# Minibinder replacements against an RNA-binding S4 domain protein

The target is an RNA-binding S4 domain-containing protein from Sphingomonadales.

Target sequence: MTSQPVAPAVASLRIDRLLWMLRLAASRGAAQDIVATGHVRRNGQRVTRMAQPVCAGDVLTVPVGRSIRVIALDSLPARRGPAAEAQSHYRDLANHTQEKPIA

Starting binder: QTQLESMVEADEQYLAIYANIFKNAPPKFKRLGMKIVKGIQKDMRLFFKHKKDLKLAKKYVRKIDKKFGKIVKLYKKLLQ

Modelled complex:
Amino acid sequence: MTSQPVAPAVASLRIDRLLWMLRLAASRGAAQDIVATGHVRRNGQRVTRMAQPVCAGDVLTVPVGRSIRVIALDSLPARRGPAAEAQSHYRDLANHTQEKPIA
Amino acid sequence: QTQLESMVEADEQYLAIYANIFKNAPPKFKRLGMKIVKGIQKDMRLFFKHKKDLKLAKKYVRKIDKKFGKIVKLYKKLLQ
């Protein structure tokens, strides 16, 4: 019988670590700066703590550079992997509008 | 108040994203979503009108935040 602790009922990550793992921030320090702006929202509510827990199913609003990204988080990353792996964890709602082809 | 103003100004970009999503949604979601969008727009106007009164400014920020919660909840239903 293994002595491994029982996992929490709902898996979560700190928002600052999540932003870094998803490559929405280049470093943990950059992720913390993003949260410090006061412009990050989780499920429509402002995030004030760097350690704010974030779960799969959450909708996040994140300033990246000069724009606002809105993402639906489908799963939690286990690591900061390559860009394609990071992008597999979320849907980018801001990119629903397609550029029209030149006719 | 400079911080509150910057927060509400950033919220305008956030609102534009949801307005675009719901203007192209099925009729039920379009109607409900655009009603919430208009409510947020009204609260933003009232925030800027009363921004020198810290108590009122904070009241409208709370109303804005509550309605962003509602629009996200509605959006999650649209995704299902």

Every structure and binding outcome here comes from prediction rather than experiment.

## Helix 3 and its neighbours on helix 1

Mutant 1. The binder's Leu79, on helix 3, only grazes target Ala72 and Arg91. What does L79Q do?

Result: It is predicted to bind better and becomes the working design. Gln79 lightly touches target Arg91 and His96, and binder Tyr75 gains contact with target Val59. A polar side chain may suit this partly charged edge better than leucine.

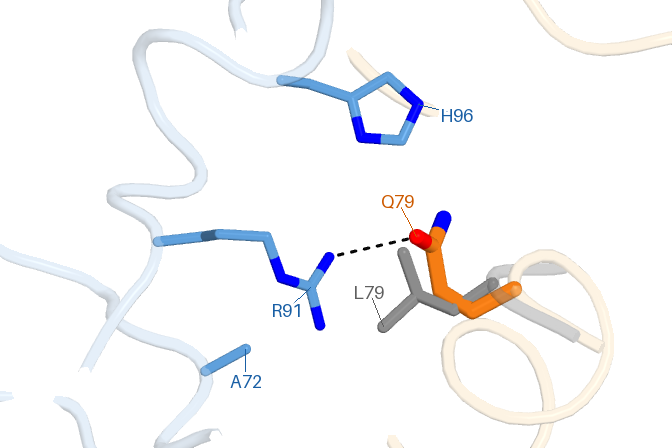
L79Q beside target Ala72, Arg91 and His96, with the old side chain gray, the new one orange and target residues blue. Each close-up shows one of several predicted models, with close polar atoms joined by dashes; only those that persist from model to model count as bonds in the text.

Mutant 2. Binder Val72 rests against target Asn43 and Val59. How does V72M fare?

Result: It is expected to hurt greatly and is dropped. Met72 keeps both partners and adds target Gly44, but binder Ile17 and Ile21 lose target Leu93. The longer side chain probably shifts how the helices sit.

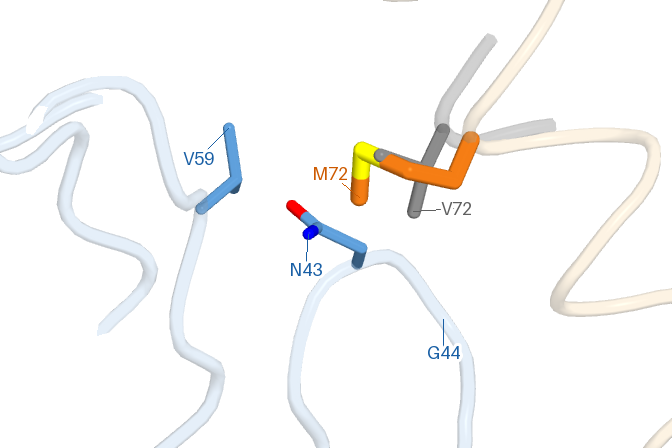
V72M with target Asn43, Gly44 and Val59.

Mutant 3. Binder Ile17 lies against target Val70 and Leu93, while binder Gln79 brushes target Arg91 and His96. What follows from I17Q+Q79M?

Result: The pair is predicted to bind far worse. Gln17 trades its nonpolar contacts for a hydrogen bond to the backbone of target Ile68, and Met79 leans on target His96. Lost hydrophobic packing is a likely cost, though removing Gln79 may contribute.

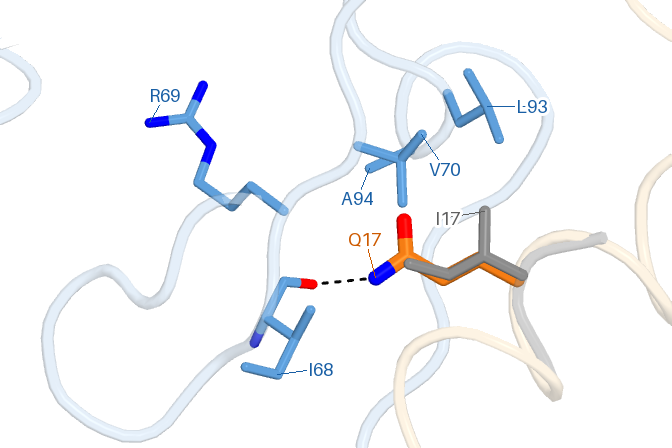
I17Q with target Ile68, Val70, Leu93 and Ala94.

Mutant 4. Binder Val61 skims target Arg46, and binder Lys76 hydrogen-bonds to target Asn43 and the Gly57 backbone. What about V61G+K76S?

Result: This is expected to hurt. Neither new residue keeps a lasting target contact. Serine is probably too short to make lysine's bonds, and glycine may also loosen the helix.

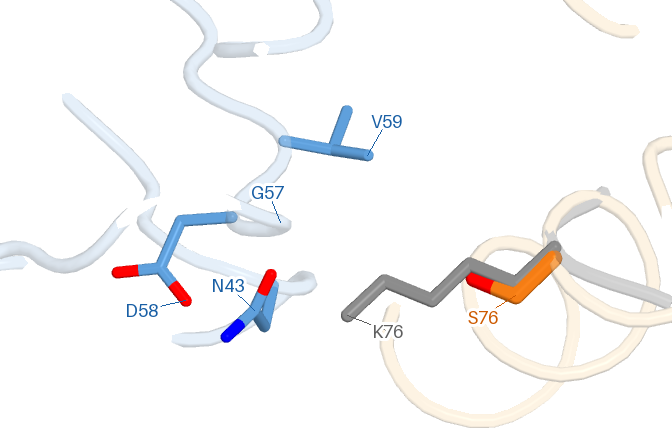
K76S with target Asn43, Gly57, Asp58 and Val59.

Mutant 5. Binder Ala10 sits against target His39. Does A10M change anything?

Result: Predicted binding is about the same, so alanine stays. Met10 touches target His39 and Ile68, while binder Tyr14 shifts from those residues toward target Arg41 and Val70. The gains and losses may cancel.

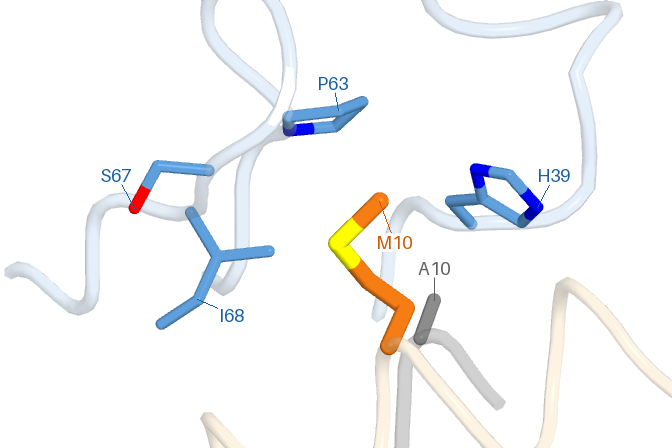
A10M with target His39, Pro63, Ser67 and Ile68.

Mutant 6. Binder Lys76 bonds to target Asn43 and Gly57, whereas binder Leu78 has no regular target partner. What does K76A+L78Y do?

Result: It is predicted to bind much worse. Neither Ala76 nor Tyr78 engages the target consistently. Both mutants lacking Lys76 suffer, suggesting that its hydrogen bonds matter, although neither isolates it.

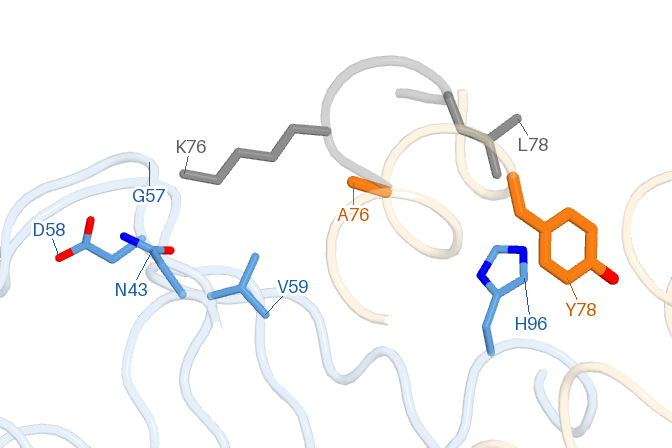
K76A+L78Y with target Asn43, Gly57, Val59 and His96.

Mutant 7. Binder Gln3 hydrogen-bonds to the backbone of target Thr37, and binder Leu78 lies outside the contact surface. How does Q3R+L78D compare?

Result: Little change in binding is expected, and the working design still carries only L79Q. Arg3 bonds to the backbone of target Ala36 instead, and Asp78 finds no stable partner. One backbone bond apparently substitutes for another.

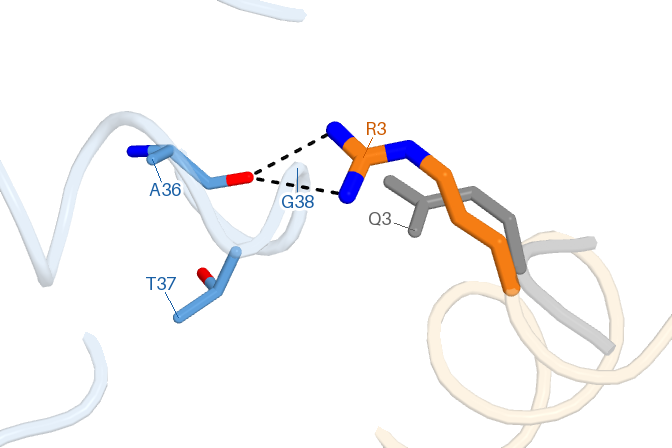
Q3R with target Ala36, Thr37 and Gly38.

## Around target Thr61, Arg41 and Arg46

Mutant 8. Binder Tyr14 contacts target His39, Thr61 and Ile68 and bonds to the His39 backbone. Binder Gly69 hardly reaches target Asn43, Gly44 and Gln45. What comes of Y14N+G69V?

Result: The mutant is predicted to bind far better, and both replacements enter the working design. Asn14 hydrogen-bonds to target Thr61, and Val69 settles against target Gly44 and Gln45. Binder Ala10 and Gln13 gain contact with target Ile68, as does binder Tyr18 with target Val70. Removing the ring may let helix 1 seat more closely while valine fills a gap and steadies helix 3, but their contributions cannot be separated.

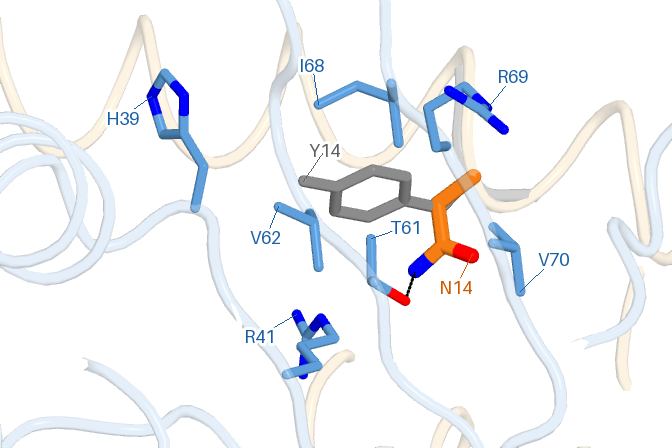
Y14N with target His39, Arg41, Thr61, Ile68 and Val70.

Mutant 9. Binder Met7 lies across target Gly38, His39 and Arg46, and binder Asp65 forms salt bridges with target Arg41 and Arg46. What is the effect of M7H+D65L?

Result: It is expected to hurt badly. His7 keeps methionine's partners and bonds to the target Gly38 backbone. Leu65 touches both arginines without balancing their charge, and binder Asp11 loses its bridge to target Arg46. A greasy group against these charges is a plausible cause, though histidine may share the blame.

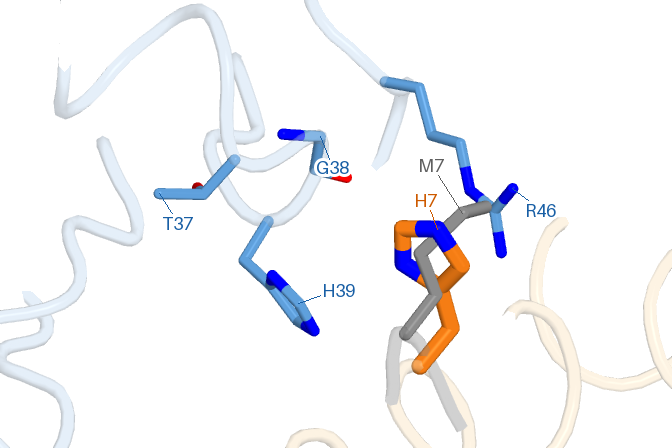
M7H with target Thr37, Gly38, His39 and Arg46.

Mutant 10. Binder Gln3 bonds to the target Thr37 backbone, and binder Asp11 pairs with the charges of target Arg41 and Arg46. How does Q3R+D11Q fare?

Result: It is predicted to bind worse. Arg3 merely grazes target Ala36 and Thr37, and binder Ser6 loses its bonds to target His39. Gln11 hydrogen-bonds to target Arg41 but forms no salt bridges. Since Q3R is tolerated in mutant 7, the missing negative charge is the likelier cause.

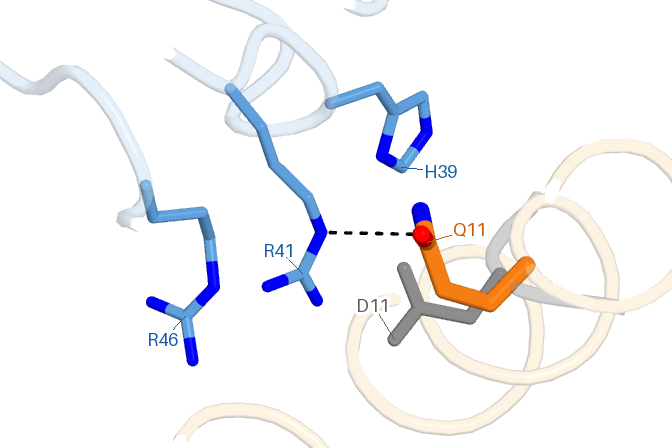
D11Q with target His39, Arg41 and Arg46.

Mutant 11. Binder Met7 covers target Gly38, His39 and Arg46. What happens with M7G?

Result: Predicted binding hardly moves, and methionine stays. Gly7 has only faint contact with target His39 and Arg46, so methionine's packing appears to contribute little.

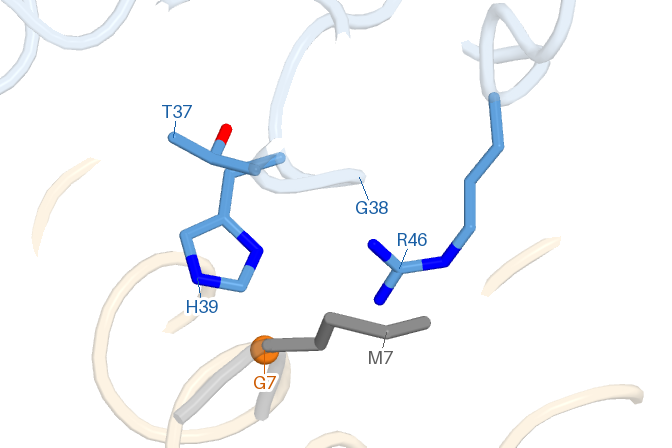
M7G with target Thr37, Gly38, His39 and Arg46.

Mutant 12. Binder Gln3 bonds to the target Thr37 backbone, while binder Asn14 touches and hydrogen-bonds to target Thr61. What does Q3K+N14A do?

Result: The pair is expected to help and joins the working design. Lys3 bonds to the target Ala36 backbone, and Ala14 just brushes target Thr61, Ile68 and Val70. The contacts do not explain the gain. Alanine's small size and preference for helices may matter, but so may the lysine.

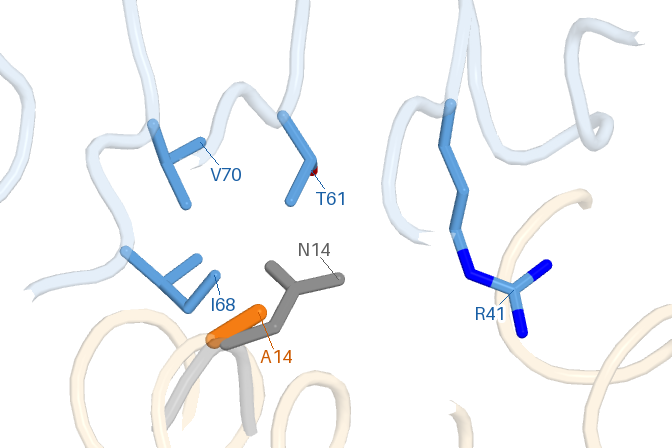
N14A with target Arg41, Thr61, Ile68 and Val70.

## Along helix 1 and across to helix 3

Mutant 13. Binder Met7 meets target Gly38, His39 and Arg46, while binder Ala16 has no settled target contact. What about M7L+A16K?

Result: It is predicted to bind about equally well and is not kept. Leu7 retains target Gly38 and Arg46, and Lys16 remains unengaged, consistent with both positions being permissive.

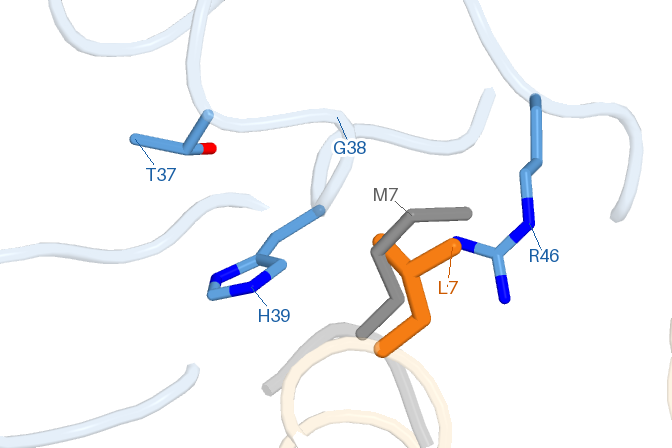
M7L with target Thr37, Gly38, His39 and Arg46.

Mutant 14. Binder Ala10 now nestles against target His39 and Ile68, and binder Asn20 lacks a regular target partner. How does A10S+N20R compare?

Result: Expected binding is essentially unchanged. Ser10 keeps alanine's contacts, and Arg20 hydrogen-bonds to the target Ala94 backbone. A peripheral bond from a flexible side chain may be worth little in competition with water.

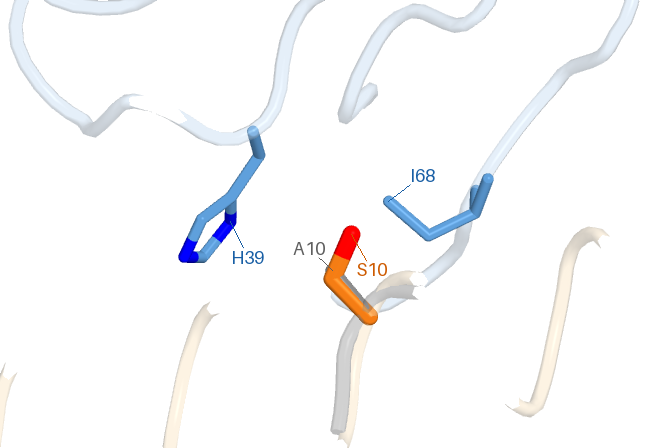
A10S with target His39 and Ile68.

Mutant 15. Binder Met7 touches target Gly38, His39 and Arg46, and binder Gln13 rests on target Ile68 and bonds to its backbone. What follows from M7L+Q13E?

Result: The prediction is a near tie. Leu7 again loses target His39, while Glu13 preserves both interactions with target Ile68, which seem not to depend on charge.

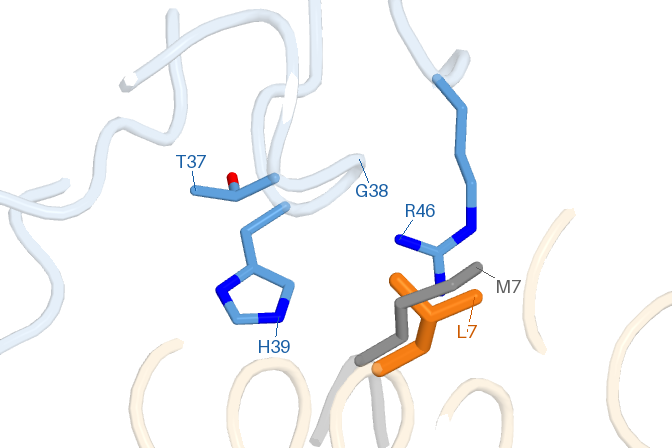
M7L beside target Thr37, Gly38, His39 and Arg46.

Mutant 16. Binder Met7 adjoins target Gly38, His39 and the positively charged Arg46. What does M7E do?

Result: It is expected neither to help nor to hurt. Glu7 forms a salt bridge with target Arg46 but gives up the other contacts. That arginine already pairs with binder Asp11 and Asp65, so another acid may add little.

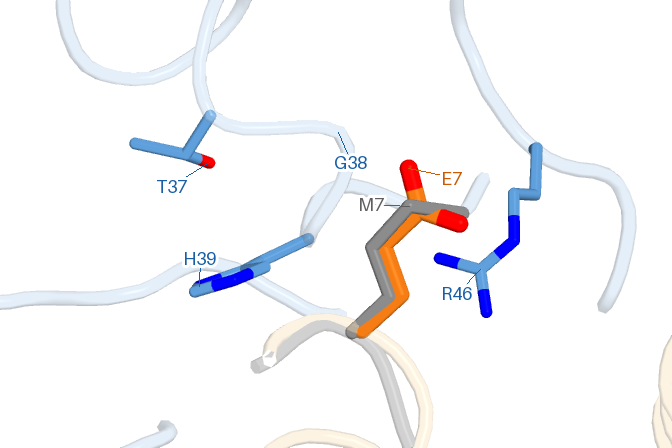
M7E with target Thr37, Gly38, His39 and Arg46.

Mutant 17. Binder Lys3 bonds to the target Ala36 backbone, and binder Ile17 presses on target Val70, Leu93 and Ala94. How does K3M+I17L fare?

Result: Predicted binding stays about level. Met3 loses the hydrogen bond. Leu17 keeps target Val70 and Ala94, while binder Tyr18 picks up target Leu93, so the hydrophobic patch probably remains covered.

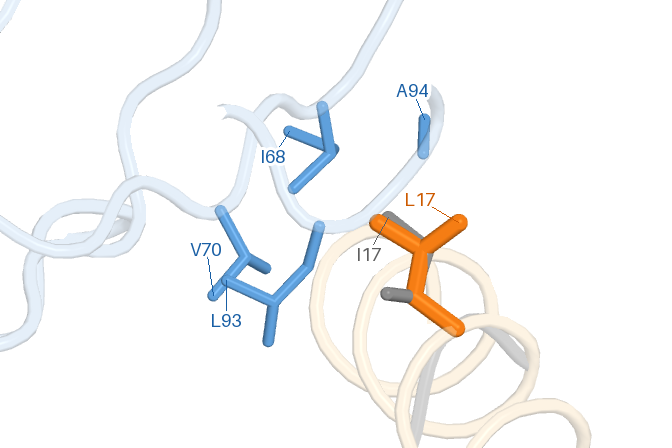
I17L with target Ile68, Val70, Leu93 and Ala94.

Mutant 18. Binder Ala14 skims target Thr61, Ile68 and Val70, and binder Asp65 forms salt bridges with target Arg41 and Arg46. What comes of A14S+D65T?

Result: It is predicted to bind much as before, and the working design stands. Ser14 keeps the same light contacts, while Thr65 hydrogen-bonds to target Arg41 and touches target Gln45. Set beside mutant 9, this suggests that polarity at position 65 may suffice without a charge.

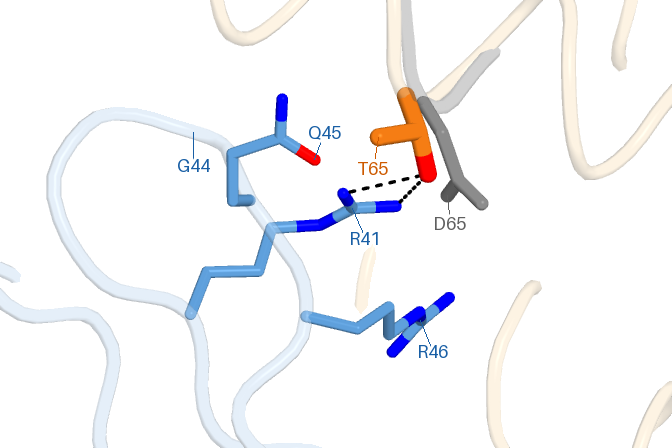
D65T with target Arg41, Gly44, Gln45 and Arg46.

## The whole interface

The best design is mutant 12, which differs from the start by Q3K+Y14A+G69V+L79Q and is predicted to bind far better than it.

Final binder: QTKLESMVEADEQALAIYANIFKNAPPKFKRLGMKIVKGIQKDMRLFFKHKKDLKLAKKYVRKIDKKFVKIVKLYKKLQQ

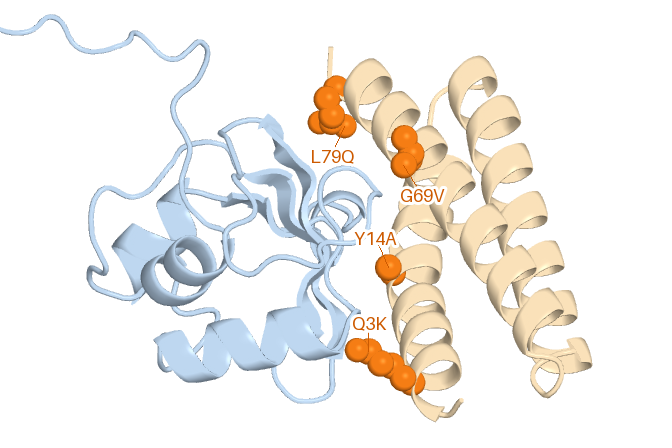
The final complex, with the target pale blue, the binder pale orange and side chains that differ from the start as orange spheres.

The predictions favor an acid at binder position 11 facing target Arg41 and Arg46, supported by an acidic or polar residue at 65. They also favor binder Lys76, long enough to reach target Asn43 and Gly57. For packing, they prefer isoleucine or leucine at binder position 17, over the patch around target Val70, and a compact valine at 72 against target Val59.

The better-ranked binders combine a small residue at 14 with valine at 69 and glutamine at 79, though only the glutamine's benefit is shown alone. Binder positions 3, 7 and 10 accept varied side chains, and extra contacts there bring little predicted gain.

The predictions argue against methionine at binder position 72 and, on the evidence of paired replacements, against glutamine at 17, leucine at 65, a neutral residue at 11 and a short side chain at 76.